The surface this antibody Fv covers is made largely of loops, with hydrophobic side chains lying among charged ones and stretches of helix alongside. It belongs to a DUF771 domain-containing protein from Bacillaceae.

Target sequence: MSKVWWSMQDLKERTGYSEDWLKENILLHPRYRQMLDLENGGFVYYPERKGERWCFIASQMEEFLQKHFRDIFTKKGDTHANQKPLVR

Starting Fv: VH: QVQLVQSGAEVKKPGSSVKVSCKASGGTSEYFIISWVRQAPGQGLEYLGWILVVIGLIKYNEKFKGRVTITADKSTSTAYMELSSLRSEDTAVYYCARVDLGVNGDNEEEYWGQGTMVTVSS VL: DVVMTQSPLSLPVTLGQPASISCRSSQSLVDSNGINYLYWFQQRPGQSPRRLIYKGSNRVSGVPDRFSGSGSGTDFTLKISRVEAEDVGVYYCMQSMKSPKTFGQGTKLEIK

The two are predicted to dock like this:
């Protein structure tokens, strides 16, 4: 069944990257942290209390990854570098 | 165009509860937050909490946790805010507000209901 | 909670003259991209609030260009270049950098 939202495990399976990589390069990265936050009109719920889980609105997270693929995997100002595919 | 229509004014006694509804119409996105904000007479604005309607994810302002309950019925496009154990200082206009979520993290547009006056008096 | 302090709280202005409203936050509202999570709202008498400025300086579509937002970090300003009669109301700043979202106490703009 298609999911409306993803857990962290879903994001890991979908992207092929570890939780630590996703946090460091995307979710907690200063470039994206505030823009992705539901409080700022984004689509990611950031856990604040013990026992809370990450939540991603699936369609918007997918669109974000597609739109920002080069920016995530290249140095700023270099738009021509090829990147490793996100999914294998 | 998104429109938010709230339920009518209420007069309540201390210790009772009130439930305010907020019905959304005209929106094309199913990914939106409904926030609840109140304004005591002649005073400023204060957030109570919000709900991401599509999945029912709720966040409360901790100041009101335990007294406020936010819910939504996706099938009727209606959000609800219930405040219990009412006190005279809860007398206020209660607003709902909607922000559609976007890929850019851009929350430019915000739609507000007309407000619901809740008066708590004995 | 992040405390938002506005000044002045009451602002009488002559029609056609400029107006300036200050907002100060107890914590920085700017991220590493230079984006400020600071918003300005207008509440006309008897009406619901409406958003004027989002993310520090961006005007919401349909808001007249006589409204402008500026500032960064902890100090922000809303300016109205030429006040019109329809601008009467209360103006609020609001931050979304830290939960819960918090508003300033409001600035009542009146025509002298």
């Amino acid at each position: 069944m298609s999911k409306v939202w993803w857990s962290m495990q879903d994001l890991k399976e979908r992207t092929g990257y570890s939780e630590d990589w996703l946090k460091e390069n995307i979710l907690l990265h200063p470039r994206y942290r505030q823009m992705l936050d539901l409080e700022n009109g984004g689509f990611v719920y950031y856990p604040e209390r013990k026992g809370e889980r990450w939540c991603f609105i699936a369609s918007q997270m997918e669109e974000f990854l597609q739109k920002h693929f080069r920016d995530i995997f290249t140095k700023k100002g270099d738009t021509h570098a090829n990147q490793k595919p996100l999914v294998r | 165009q998104v429109q938010l229509v709230q339920s009518g004014a209420e007069v309540k006694k201390p210790g009772s509860s009130v439930k305010v509804s907020c019905k959304a119409s005209g929106g094309t996105s199913e990914y939106f937050i409904i926030s609840w904000v109140r304004q005591a007479p002649g005073q400023g604005l204060e957030y109570l909490g919000w709900i991401l309607v599509v999945i029912g994810l709720i966040k409360y302002n901790e100041k009101f946790k335990g007294r406020v309950t936010i819910t939504a019925d996706k099938s009727t496009s209606t959000a609800y805010m219930e405040l219990s154990s009412l006190r005279s200082e809860d007398t206020a206009v209660y607003y709902c507000a909607r922000v559609d979520l976007g890929v850019n993290g851009d929350n430019e547009e915000e739609y507000w209901g007309q407000g619901t006056m809740v008066t708590v008096s004995s | 909670d992040v405390v938002m302090t506005q000044s002045p709280l009451s602002l009488p202005v002559t029609l056609g003259q400029p107006a300036s409203i200050s907002c100060r936050s107890s914590q920085s509202l700017v991220d590493s991209n230079g984006i400020n999570y600071l918003y300005w709202f207008q509440q006309r008498p008897g009406q619901s609030p409406r958003r004027l400025i989002y993310k520090g300086s961006n005007r919401v579509s349909g808001v007249p260009d006589r409204f402008s937002g500026s500032g960064s970090g902890t100090d922000f300003t809303l300016k109205i270049s030429r006040v019109e009669a329809e601008d009467v109301g209360v103006y609020y700043c609001m931050q979304s950098m830290k939960s819960p979202k918090t508003f300033g106490q409001g600035t009542k703009l009146e025509i002298k």

Nothing here was measured: every structure and outcome comes from computational prediction. Binder residues are marked HC (heavy chain) or LC (light chain), and unmarked residues are the target's. Numbering runs sequentially along each chain and follows no antibody scheme. Each mutant is compared with the parent sequence, the best design up to that point.

What happens with aspartate in place of HC Tyr31, which rests on Ile57 and hydrogen-bonds to Ser59, and valine in place of HC Leu52, which touches Leu38 and Ile57? Predicted binding is essentially unchanged, and the parent sequence stays. HC Asp31 only grazes the target, but HC Val52 meets Trp5 and HC Leu101 reaches Ile57, which may offset the lost contacts.

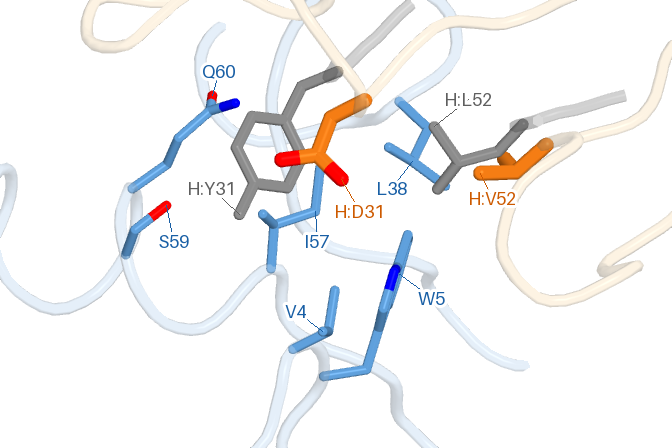
Aspartate in place of HC Tyr31 and valine in place of HC Leu52 near Trp5, Leu38, Ile57 and Ser59, with old side chains gray, new ones orange and target residues blue. Each close-up shows one of several predicted models, with close polar atoms joined by dashes; the description keeps to bonds found in a majority of the models.

How about methionine in place of that same HC Leu52, with tyrosine in place of LC Lys101, which lies against Glu39? Predicted affinity is far lower. The mutant cannot be placed reliably on the target, so no contacts explain the drop, and neither mutation can be blamed alone.

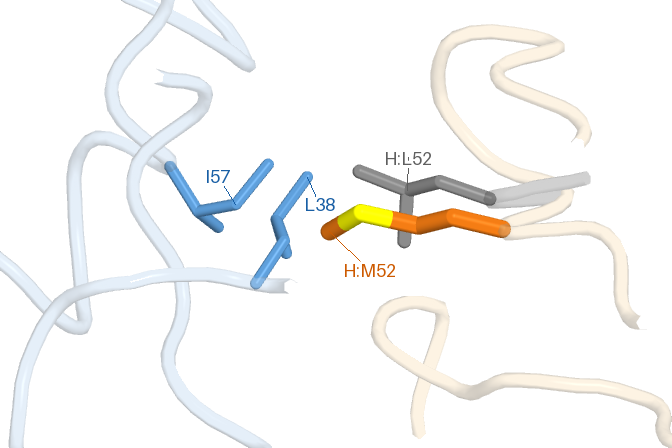
Methionine in place of HC Leu52, beside Leu38 and Ile57.

What does histidine do in place of HC Trp50, a CDR-H2 residue that covers Leu38, Glu39 and Tyr45 and hydrogen-bonds to Glu39? The modelled interaction gets weaker. No dependable pose emerges, but the smaller, more polar ring probably cannot span the same patch.

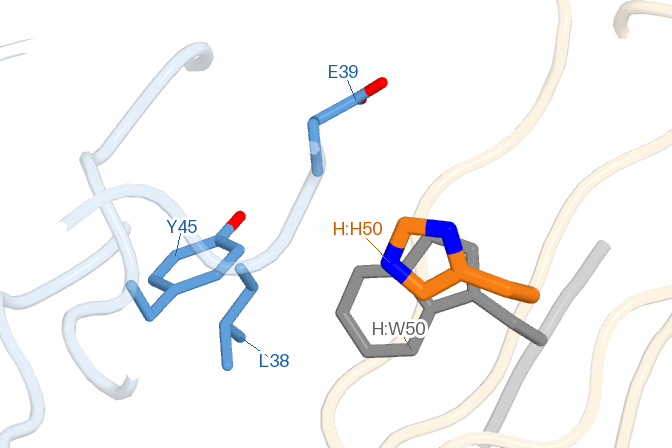
Histidine in place of HC Trp50, with Leu38, Glu39 and Tyr45.

And lysine in place of LC Met97, which leans on Gln34 from CDR-L3? This mutant comes out behind in the prediction. Its position on the target is uncertain, though a charge may be costly to shield from water where a neutral side chain sat.

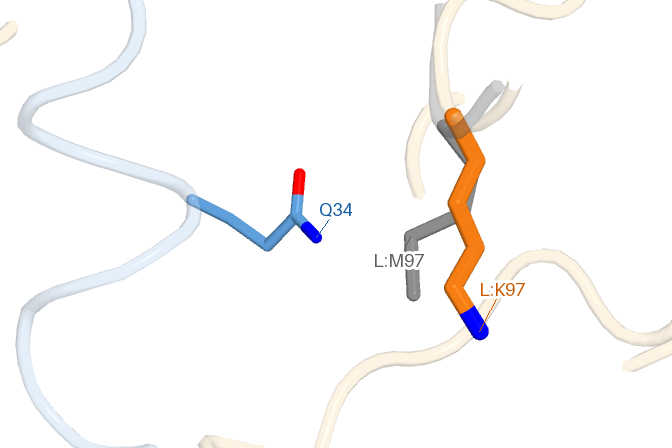
Lysine in place of LC Met97 near Gln34, with the mutant laid onto the parent's pose.

In CDR-H3, what follows from valine in place of HC Leu101, which touches Leu38 and Gly41, and serine in place of HC Gly102, whose backbone hydrogen-bonds to that of Gly41? Predicted affinity is higher, and both mutations enter the parent sequence. HC Val101 sits against Gly41 and Gly42, HC Ser102 keeps the backbone bond, and HC Val103 gains contact with Gln60. A branched valine and one less glycine may steady the loop, but their contributions cannot be separated.

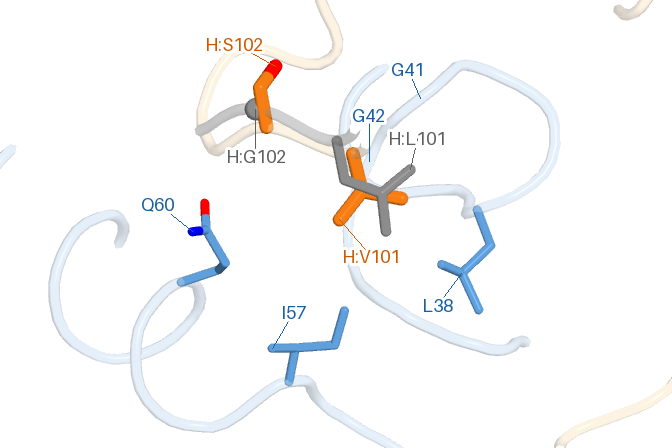
Valine in place of HC Leu101 and serine in place of HC Gly102, with Leu38, Gly41, Gly42, Ile57 and Gln60.

What about histidine in place of HC Gly105, which only skims Met35 and the stretch from Asn40 to Gly42? The prediction puts it about level with the parent sequence, which is kept. The ring settles on Met35 and HC Val103 reaches Phe43, while HC Val101 loses Gly41 and Gly42, so gains and losses may cancel.

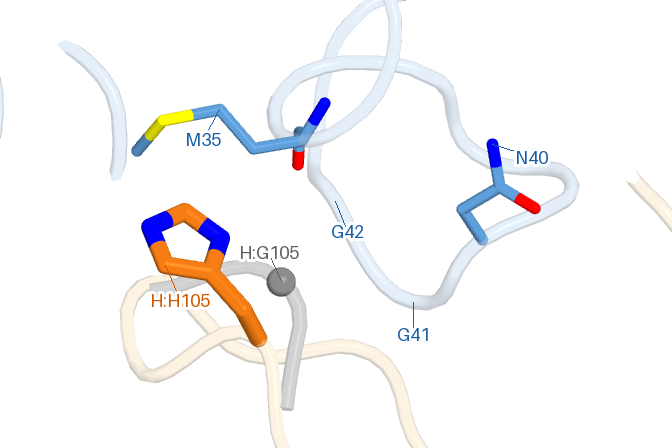
Histidine in place of HC Gly105, near Met35, Asn40, Gly41 and Gly42.

How does asparagine fare in place of LC Tyr37, whose ring in CDR-L1 lies across Gln34 and Asn40? Predicted binding is reduced. Asparagine hardly reaches either residue, and although HC Val103 gains Phe43, HC Val101 loses Gly41 and LC Lys101 loses a hydrogen bond to the Glu39 backbone. Even this polar patch seems to benefit from a broad aromatic face.

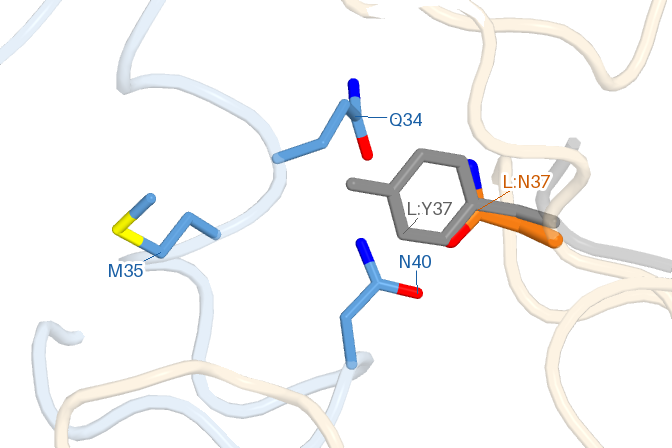
Asparagine in place of LC Tyr37, with Gln34, Met35 and Asn40.

What comes of proline in place of HC Ile58, a CDR-H2 residue with no consistent target contact? The modelled interaction gets stronger, and the proline is carried forward. Its backbone hydrogen-bonds to Tyr45, HC Lys59 gains a bond to the Tyr46 backbone, and HC Lys65 no longer sits near the like charge of Arg49. Proline restricts its own backbone and may hold this segment in a shape that fits the target loop.

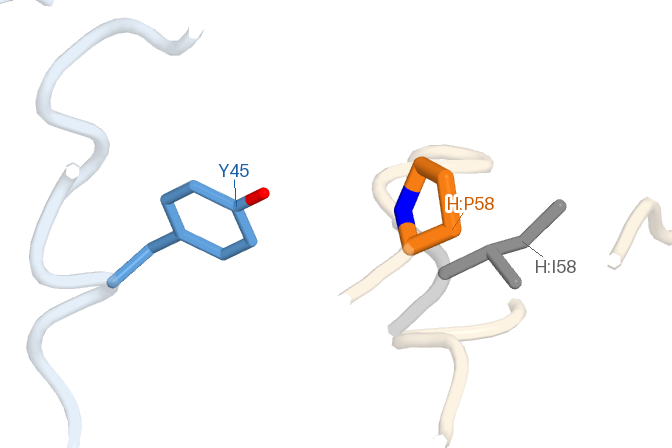
Proline in place of HC Ile58, next to Tyr45.

What if isoleucine goes in place of HC Val54, which has no stable contact in this parent, and asparagine in place of HC Lys59? The lysine lies along Tyr45, bonds to the Tyr46 backbone and forms salt bridges with Glu48 and Glu52. The mutant comes out far behind in the prediction. HC Ile54 just brushes Val4, and HC Asn59 makes only a hydrogen bond to Glu48. HC Trp50 also loses its packing against Glu39, and HC Pro58 its bond to Tyr45. Losing the lysine is the likelier cause, though this pair does not isolate it.

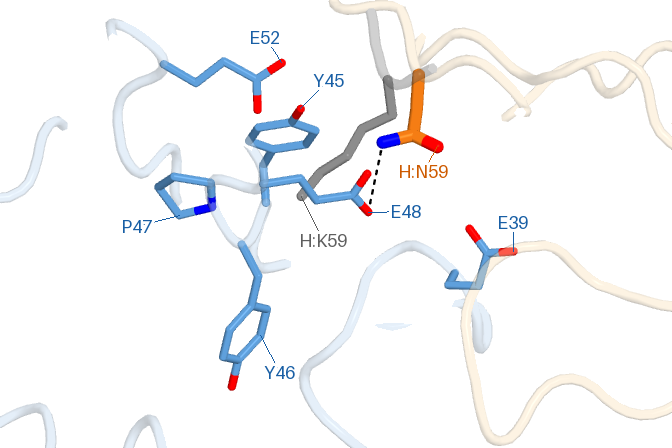
Asparagine in place of HC Lys59, with Glu39, Tyr45, Tyr46, Glu48 and Glu52.

What of leucine in place of that salt-bridging HC Lys59, together with lysine in place of HC Val101, which now touches Leu38? Predicted binding is greatly reduced, and no trustworthy pose is found. Removing a positive charge near glutamates and adding one near a hydrophobic residue could each contribute.

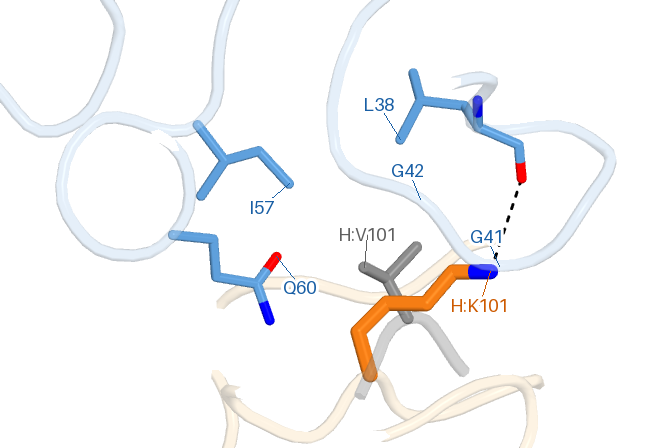
Lysine in place of HC Val101, near Leu38, Gly41, Gly42, Ile57 and Gln60.

How does leucine do in place of HC Val54, which has no firm hold on the target? Predicted affinity is about the same, and the valine stays. Leucine only grazes Val4, suggesting that this position lies at the edge of the interface.

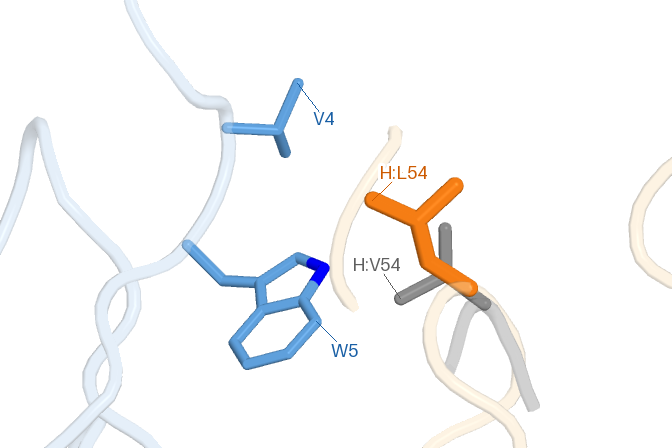
Leucine in place of HC Val54, near Val4 and Trp5.

What is the effect of aspartate in place of LC Asn33, which hydrogen-bonds to the Arg31 backbone? The modelled interaction gets much weaker. Aspartate scarcely contacts Arg31. It has nearly the shape of asparagine but lacks the amide's hydrogen-bond donor, and its charge may be unwelcome beside a backbone carbonyl.

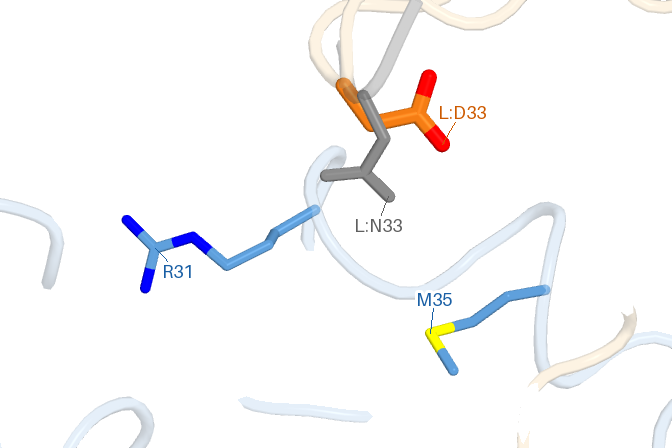
Aspartate in place of LC Asn33, with Arg31 and Met35.

What does phenylalanine do in place of HC Lys59, the partner of Tyr45, Tyr46, Glu48 and Glu52? This mutant comes out far behind in the prediction. The ring merely skims Glu39 and Glu48, and the salt bridge from HC Glu62 to Arg49 disappears too. This single mutation suggests that bulk cannot stand in for the lysine's positive charge, which also fits both double mutants that replace it.

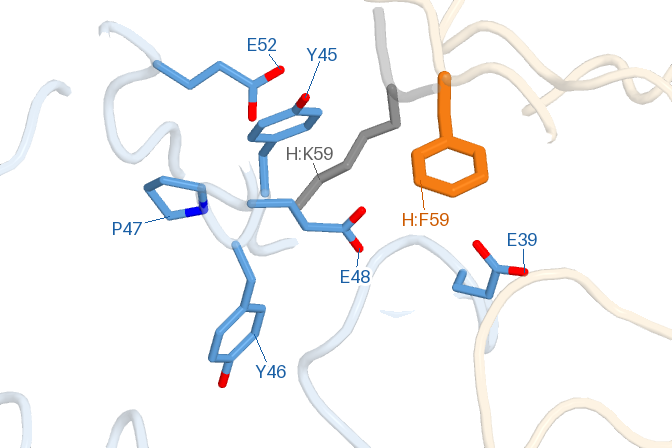
Phenylalanine in place of HC Lys59, with Glu39, Tyr45, Tyr46, Glu48 and Glu52.

And glycine in place of LC Asn33, the residue bonded to the Arg31 backbone? Predicted affinity is lower, though the drop is smaller than with aspartate. Glycine makes no lasting contact. Together, the two mutants at this position suggest that losing the hydrogen bond has a cost and that a negative charge adds to it.

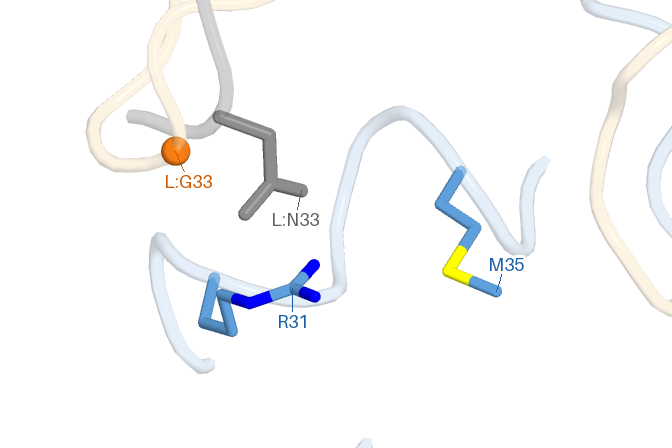
Glycine in place of LC Asn33, with Arg31 and Met35.

What about arginine in place of the neighbouring LC Ser32, which touches Pro30 and hydrogen-bonds to the backbones of Pro30 and Arg31? Predicted binding is roughly unchanged, and the serine stays. Arginine gives up both bonds but still rests on Pro30, so these bonds may matter less than the one from LC Asn33.

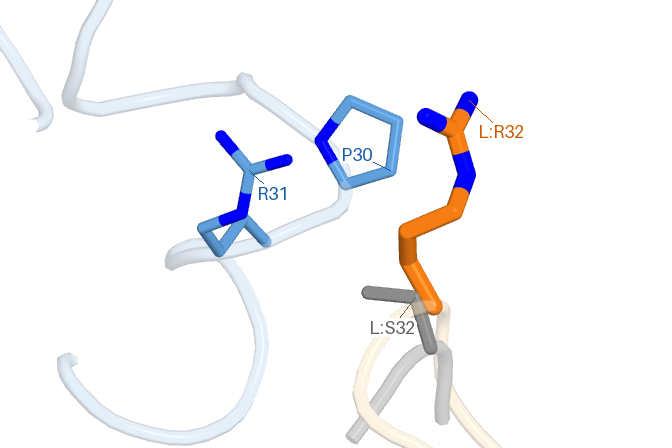
Arginine in place of LC Ser32, beside Pro30 and Arg31.

What follows from valine in place of HC Leu57, which lies on Tyr45 and Cys55, and threonine in place of LC Lys55, which lightly contacts Asn40? The modelled interaction gets much weaker, and the mutant has no reliable pose. Valine may be too short to cover the same surface, but the effect cannot be assigned to either mutation alone.

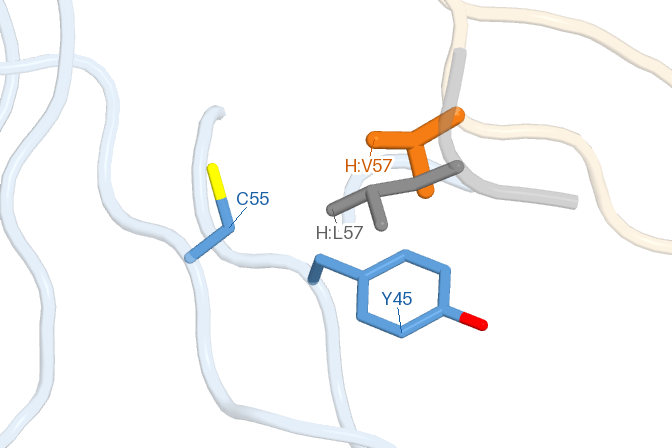
Valine in place of HC Leu57, with Tyr45 and Cys55.

How does valine fare in place of HC Ile33, a CDR-H1 residue that now only brushes Leu38? Predicted binding is improved, and the valine joins the parent sequence. It touches Leu38 just as lightly, so the contacts do not explain the gain.

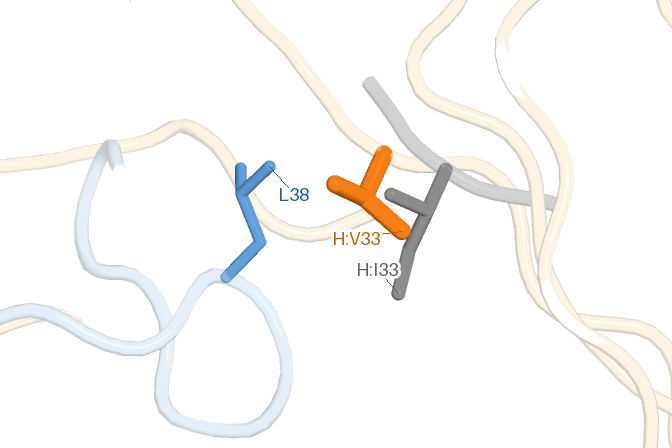
Valine in place of HC Ile33, near Leu38.

That mutant is the best design overall, carrying HC Val33, HC Pro58, HC Val101 and HC Ser102 with the light chain unchanged. It comes out far ahead of the starting Fv in the prediction, and its interface is modelled with moderate confidence.

Final Fv: VH: QVQLVQSGAEVKKPGSSVKVSCKASGGTSEYFVISWVRQAPGQGLEYLGWILVVIGLPKYNEKFKGRVTITADKSTSTAYMELSSLRSEDTAVYYCARVDVSVNGDNEEEYWGQGTMVTVSS VL: DVVMTQSPLSLPVTLGQPASISCRSSQSLVDSNGINYLYWFQQRPGQSPRRLIYKGSNRVSGVPDRFSGSGSGTDFTLKISRVEAEDVGVYYCMQSMKSPKTFGQGTKLEIK

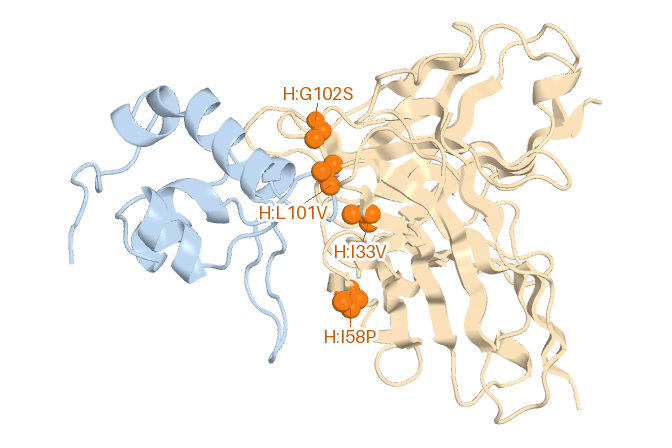
The whole final complex, with the target pale blue, the binder pale orange and the side chains that differ from the start as orange spheres.

Against this target, the predictions favor a CDR-H2 that combines packing with charge. That means a large aromatic at HC 50 over Leu38, Glu39 and Tyr45, proline at HC 58, and lysine at HC 59 reaching Glu48 and the Tyr46 backbone. Leucines at HC 52 and HC 57 cover the nearby hydrophobic surface, though neither is tested alone. In CDR-H3, the favored pair is HC Val101 with HC Ser102, keeping the backbone bond to Gly41, and in CDR-H1 valine is preferred to isoleucine at HC 33.

On the light chain, the predictions favor a neutral hydrogen-bond donor at LC 33, an aromatic ring at LC 37 across Gln34 and Asn40, and methionine at LC 97. HC 54, HC 105 and LC 32 each tolerate the single mutation tried. The changes to avoid, by the same predictions, are removing the positive charge at HC 59, shrinking the aromatics at HC 50 or LC 37, putting aspartate or glycine at LC 33, and putting lysine at LC 97.